A binder for this site on the flagellar protein FliJ from Aeoliella had to match a helical surface of mixed chemistry. Small and branched aliphatic side chains lay among glutamines and charged residues, and covering such nonpolar patches risks stripping water from the polar groups beside them. Nothing here was measured: all structures and outcomes came from computational prediction.

Target sequence: MSTYRSEFEALHKLRTRARDAHLARVADALRADTALSEQLTALDVQAQESRQMQLRARGKTIDPRIIMDLERYELVLKTQAASIHQQQQAVREELQKRRQQLAEAEQQVRVIEKLDDRRRERFEQEQARIEQRTMDEIATQQFLRRQSEDTRAAHS

Starting minibinder, 66 residues: MSEKLKKQLEEAQTLLMAYLVNKNLAKIFKEIGDKEAYEHYRKKEKAYRPLFKKAERKFLKSLEAA

Predicted starting complex, target first:
């Protein structure tokens, strides 16, 4: 009697560790995208505050230098937002690459698992065949022994 | 504005954007702890800074001569 022992255990652990490393890299890229979205939201808040100040300034007699400063500040905010959008594009391209690498690593784990499943099934089928042959041999030996004993008793 | 001056301004603006993009991404990935990404963007930041400075000086000299 024997038990199935996987020949793939070490390779499975290695490929699972590689898959997990790629998953961590995907998580890092997602965190970067989130940080950029938070920076963009903060810029949107600052832009809304600047627009409210400009609207109040136009409703009053205000120093033209203050109006020019507010317009300059809004241009700076718009430029910073364009920079953040460019950064998100770069991060999302990297995220796509990391996701592809993860998918490939996941497939490598699945291949090993399928190979191990097929080896286990063949092992179990072979054990079942061995058990059937052993039972058949035992029955044949018992039949032949009984037949031989009957013959010897007739001569002796 | 002349075509030469316009091209020089556009080059300086493009290099400034590349410098600032890589600087902020390096900062973000440093905070996340993604050392490989941090070093990648930090290297680009260091490369783009002098290129931007050179393009900026070239544009300013041309502007003063006009």
């Amino acid at each position: 009697m024997s038990t199935y022992r996987s020949e793939f255990e070490a390779l499975h652990k290695l490929r699972t560790r590689a898959r997990d490393a790629h998953l961590a890299r995907v998580a890092d890229a997602l965190r970067a995208d989130t940080a950029l979205s938070e920076q963009l939201t903060a810029l949107d808040v600052q832009a809304q505050e600047s627009r409210q100040m400009q609207l109040r300034a136009r409703g009053k007699t205000i120093d033209p230098r203050i109006i020019m400063d507010l317009e300059r500040y809004e241009l700076v905010l718009k430029t910073q937002a364009a920079s953040i959008h460019q950064q998100q594009q770069a991060v999302r391209e990297e995220l796509q690459k990391r996701r592809q690498q993860l998918a490939e690593a996941e497939q490598q784990v699945r291949v090993i698992e399928k190979l191990d499943d097929r080896r286990r099934e063949r092992f179990e089928q072979e054990q079942a065949r061995i058990e059937q042959r052993t039972m058949d041999e035992i029955a044949t030996q018992q039949f032949l022994r009984r037949q031989s004993e009957d013959t010897r008793a007739a001569h002796s | 504005m002349s075509e030469k001056l316009k091209k020089q301004l556009e080059e300086a603006q493009t290099l400034l954007m590349a410098y600032l993009v890589n600087k902020n991404l390096a900062k973000i990935f440093k905070e996340i702890g993604d050392k490989e990404a941090y070093e990648h963007y930090r290297k680009k930041e260091k490369a783009y800074r002098p290129l931007f400075k050179k393009a900026e000086r070239k544009f300013l000299k041309s502007l003063e001569a006009a």

Each round made a substitution in the template, the best design up to that point.

## Round 1: Position 20

Leu20→Phe, in the binder's first helix, was predicted to be damaging. Leucine had made no consistent contact with the target, and phenylalanine only grazed target Gln87. The ring added bulk for little packing, although the contacts did not explain the penalty. The starting design remained the template.

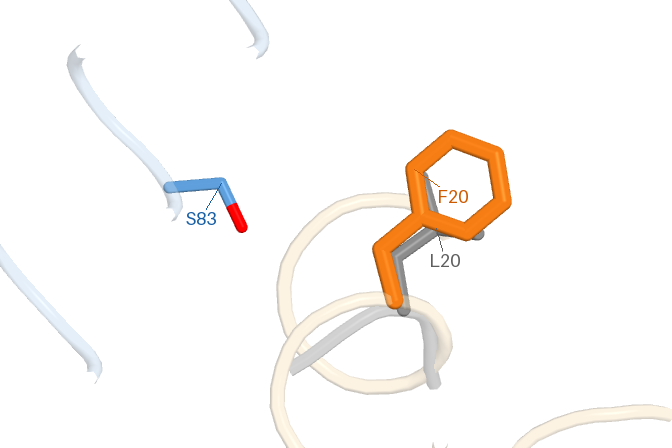
Leu20→Phe near target Ser83, with the old side chain in gray, the new one in orange and the target residue in blue. Only one of the repeated predictions is pictured each time, with dashes for its possible hydrogen bonds; some don't hold up in repeat predictions, and the text doesn't count them.

## Round 2: Position 25

Leu25→Ser was predicted to be severely damaging and was discarded. Leucine, on the first helix, had rested against target Gln87; with serine, the binder could not be placed reliably. A small hydroxyl side chain probably could not replace the nonpolar surface that leucine presented to the glutamine.

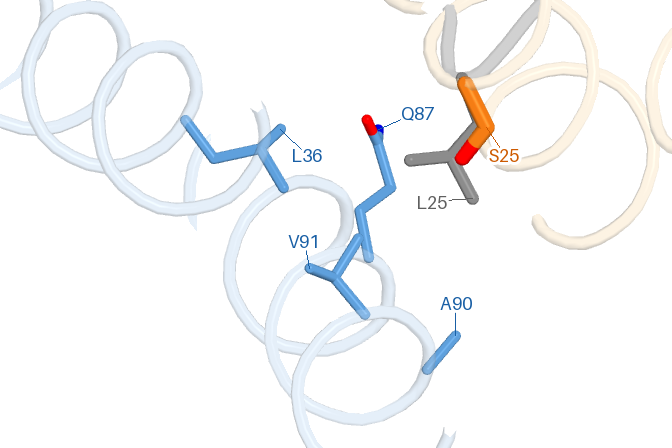
Leu25→Ser, with the variant superimposed on the template's pose, beside target Leu36, Gln87, Ala90 and Val91.

## Round 3: Position 25

Leu25→Ala was also severely damaging in the prediction, leaving the template unchanged. The packing against target Gln87 again gave way to an uncertain binding mode. Because alanine is nonpolar, lost volume seemed a likelier common cause than serine's polarity.

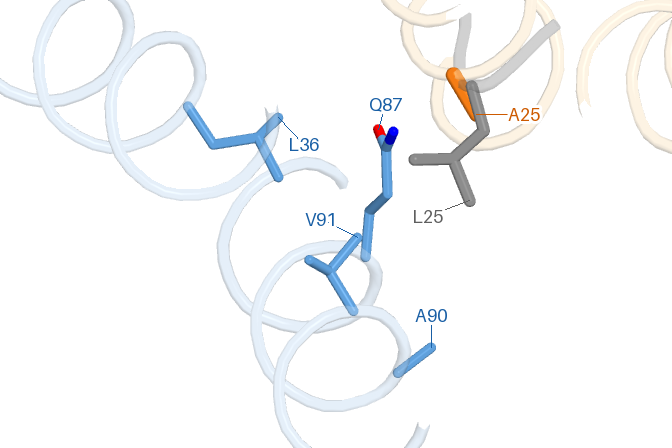
Leu25→Ala with target Leu36, Gln87, Ala90 and Val91.

## Round 4: Position 20

Leu20→Ile was predicted to be tolerated, with no clear gain, and was not adopted. Isoleucine brushed target Ser83, where leucine had lacked a regular partner. Elsewhere, binder Met17 gained packing against target Gln86, while binder Asn24 lost its hydrogen bonds to target Gln39 and Gln87. These changes may have offset each other.

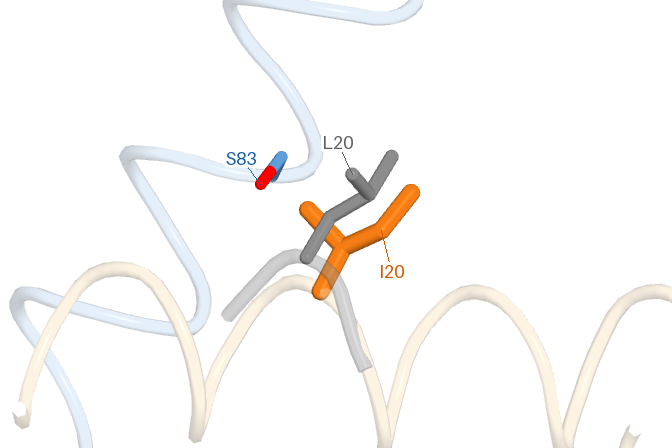
Leu20→Ile beside target Ser83.

## Round 5: Position 52

Phe52→His, in the second helix, was computed to be neutral, so the template stood. Neither ring engaged the target, which probably explained the indifference to a more polar side chain. Binder Met17 picked up packing against target Gln86 without evident benefit.

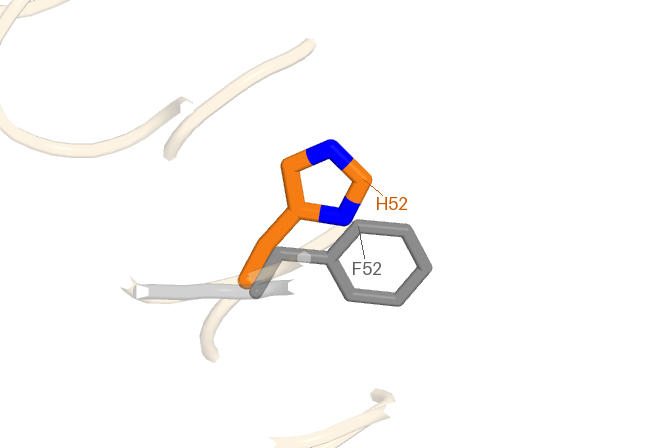
Phe52→His, with no target residue near enough to be shown.

## Round 6: Position 25

Severe damage was predicted for Leu25→Met, which was rejected. Whereas leucine had packed against target Gln87, methionine yielded no dependable complex, despite being hydrophobic and similar in size. Together with serine and alanine, it suggested that the position needed leucine's branched shape as well as its volume.

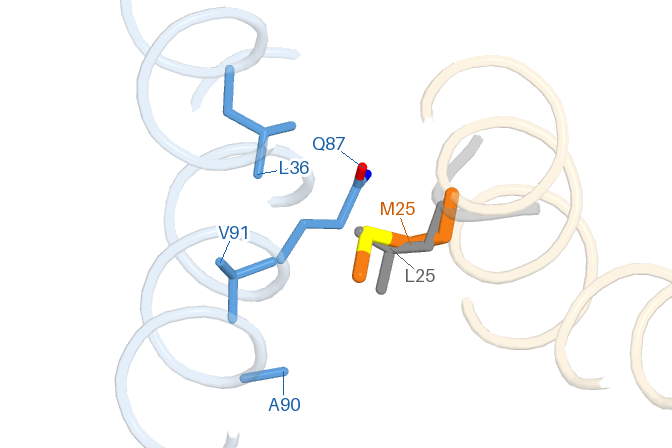
Leu25→Met among target Leu36, Gln87, Ala90 and Val91.

## Round 7: Position 37

Ala37→Met, early in the second helix, was predicted to be advantageous. Alanine had scarcely reached target Arg98, whereas methionine packed against target Glu94. Even a charged residue has methylene groups, and the long, flexible methionine plausibly made use of them. The gain came despite binder Glu36 now lying near the like charge of target Glu94. This variant became the template.

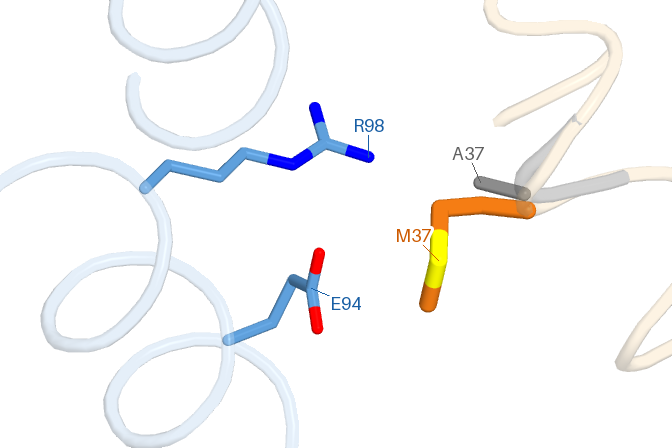
Ala37→Met with target Glu94 and Arg98.

## Round 8: Position 14

Thr14→Lys was predicted to be tolerated but no improvement, and was not kept. Neither residue at this first-helix position made a lasting target contact, so the added positive charge apparently found no partner across the interface.

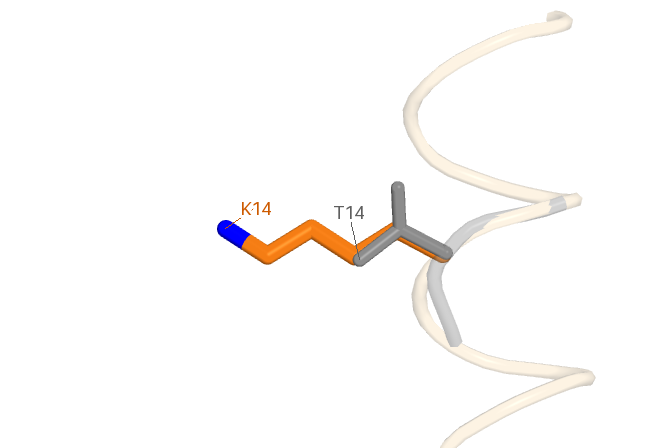
Thr14→Lys, with no target residue within drawing range.

## Round 9: Position 13

The prediction for Gln13→Glu, also in the first helix, was damaging, and glutamine was retained. Neither side chain consistently touched the target. The substitution introduced a negative charge with little change in shape, but the contacts offered no explanation for the loss.

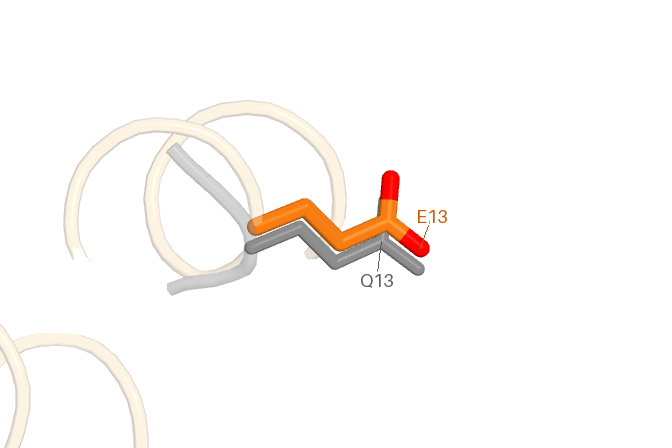
Gln13→Glu, with no target residue close enough to appear.

## Round 10: Position 55

Ala55→Ser was predicted to be neutral and was not carried forward. This second-helix position stayed out of the interface with either residue, so a small added hydroxyl presumably mattered little.

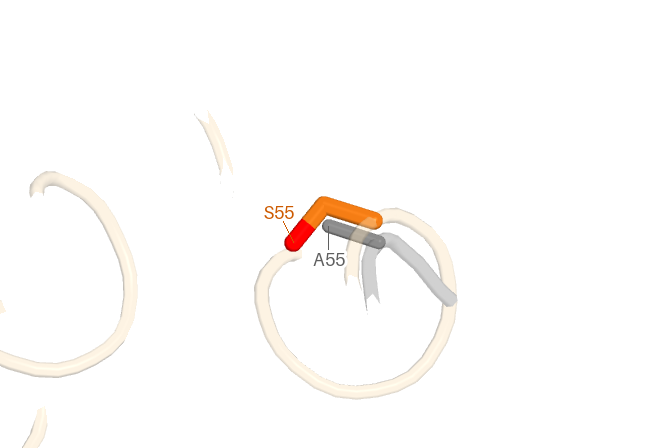
Ala55→Ser, with no target residue nearby to display.

## Round 11: Position 36

Glu36→Arg, in the second helix, was predicted to be highly damaging and was dropped. Glutamate had formed a salt bridge with target Arg25 while sitting near target Glu94. Arginine reversed these relationships, pairing with Glu94 but approaching the target's positive Arg25 and Arg98. The lost bridge and new repulsion probably outweighed the new pairing.

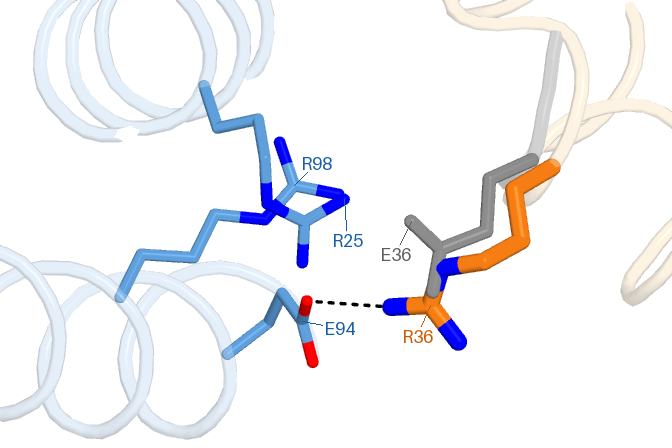
Glu36→Arg with target Arg25, Glu94 and Arg98.

## Round 12: Position 28

Ile28→Leu, in the first helix, was tolerated in the prediction but did not displace the template. Isoleucine had lain against target Ala32, Ala35 and Leu36; its isomer lost Ala35 and kept the rest. Binder Met17 and Val21 gained packing against target Gln86, perhaps compensating, while binder Asn24 lost its hydrogen bonds to target Gln39 and Gln87.

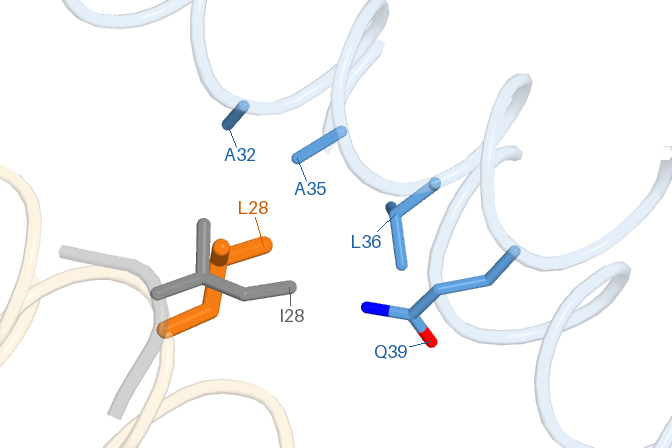
Ile28→Leu beside target Ala32, Ala35, Leu36 and Gln39.

## Round 13: Position 34

In the loop between the binder's helices, Asp34→Pro was predicted to be severely damaging and was rejected. Aspartate had formed a salt bridge with target Arg98 and packed against target Asp28 despite their like charges. Proline only skimmed target Glu94 and Arg98, and the binder shifted.

Binder Val21 moved from target Gln87 to Ser83, binder Met17 and Leu25 gained target Ala82 and Ala90 respectively, and binder Asn24 lost its hydrogen bonds. The missing charge, proline's restricted backbone, or both could have been responsible.

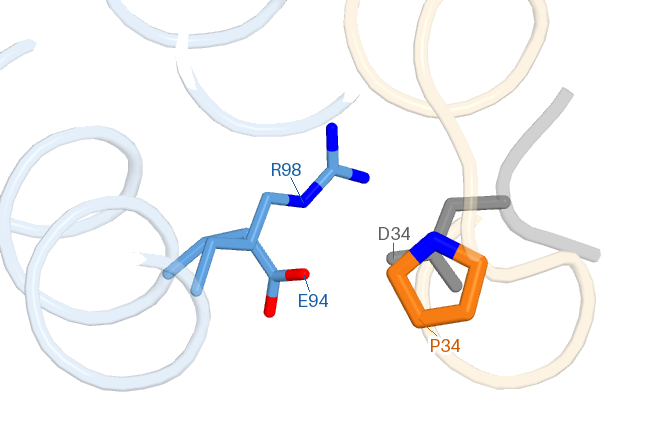
Asp34→Pro, with the earlier binder superimposed on the new pose, near target Glu94 and Arg98.

## Round 14: Position 36

Glu36→Ile was computed to be highly damaging, so glutamate stayed. Isoleucine made no persistent target contact, giving up the salt bridge to target Arg25 along with the unfavorable proximity to target Glu94. Since neutral and positive replacements both fared badly, the carboxylate's attraction appeared to be worth more than its repulsion cost.

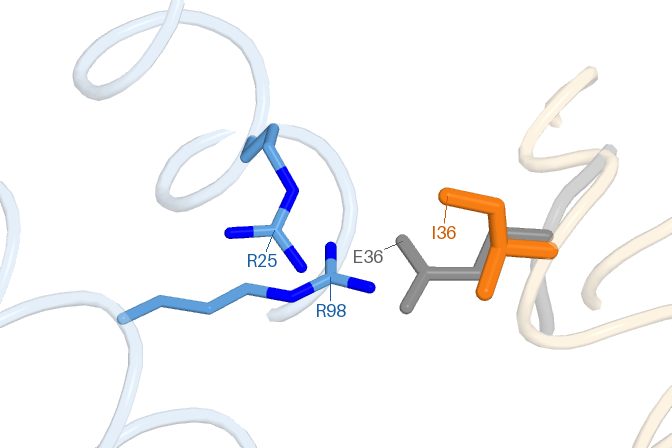
Glu36→Ile with target Arg25 and Arg98.

## Round 15: Position 24

Asn24→Ser, in the first helix, was predicted to be severely damaging and was set aside. Asparagine had hydrogen-bonded to target Gln39 and Gln87; with serine, no trustworthy binding arrangement emerged. Serine probably lacked the amide's reach. However, those bonds had vanished without clear penalty in rounds 4 and 12, so asparagine's size may also have mattered.

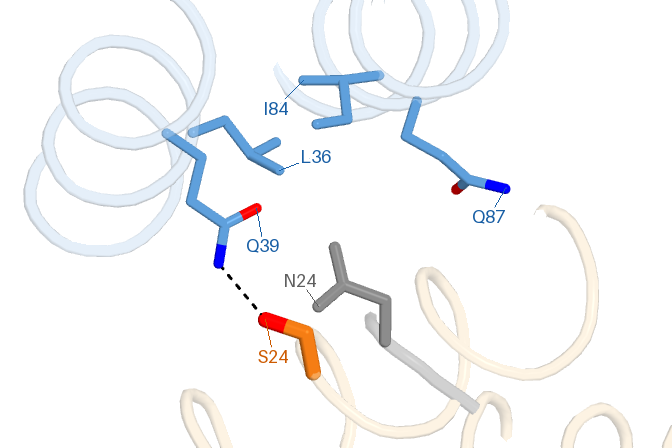
Asn24→Ser among target Leu36, Gln39, Ile84 and Gln87.

## Round 16: Position 21

Val21→Ala, in the first helix, was predicted to be advantageous and entered the template. Alanine preserved valine's packing against target Gln87, and binder Met17 gained packing against target Thr79. The smaller side chain may have let the helices settle together more comfortably, and alanine also favors helical structure more than valine does.

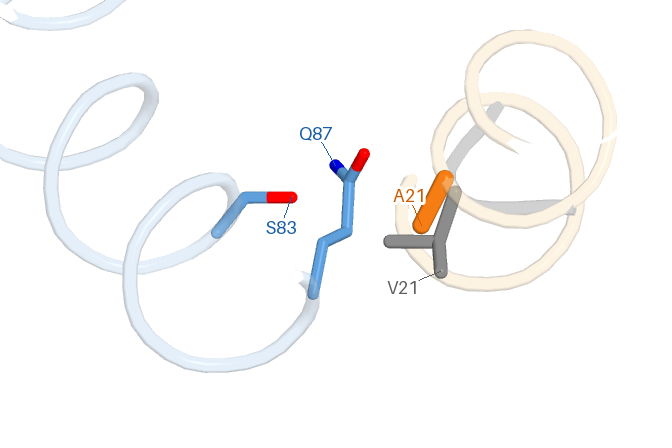
Val21→Ala beside target Ser83 and Gln87.

## The resulting design

The best design carried Val21→Ala + Ala37→Met, a combination predicted to be highly advantageous relative to the start.

Final sequence: MSEKLKKQLEEAQTLLMAYLANKNLAKIFKEIGDKEMYEHYRKKEKAYRPLFKKAERKFLKSLEAA

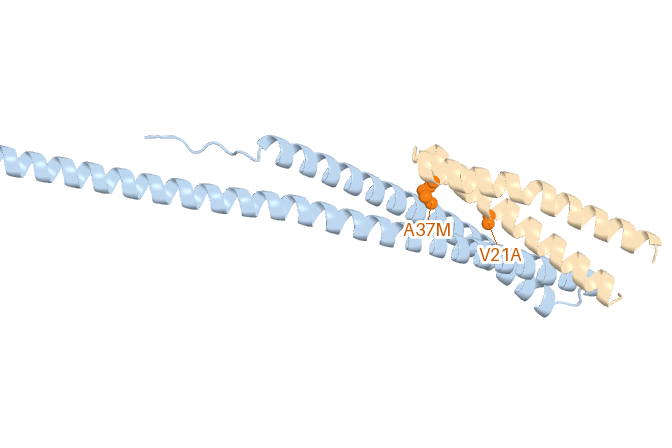
The final complex, with the target in pale blue, the binder in pale orange and the side chains from Val21→Ala + Ala37→Met as orange spheres.

The predictions favored a closely fitted nonpolar face on the binder's first helix. Leu25 met target Leu36 and Gln87, and smaller or unbranched replacements were severely damaging. Position 28 accepted isoleucine or leucine against target Ala32 and Leu36. Binder Phe29 covered target Ala32 and Val91, binder Ile32 met target Asp28, Arg31 and Ala32, and binder Met17 reached target Thr79, although none of these was varied. Beside target Gln87, the preference was for a small alanine at binder position 21 and a hydrogen-bonding asparagine at 24.

At the charged end of the site, the predictions favored acidic binder residues, with Asp34 pairing with target Arg98 and Glu36 with target Arg25 and Arg98, alongside a long methionine at 37 against target Glu94. They argued against removing those acids, shortening binder Asn24, or placing phenylalanine at binder position 20 or glutamate at 13.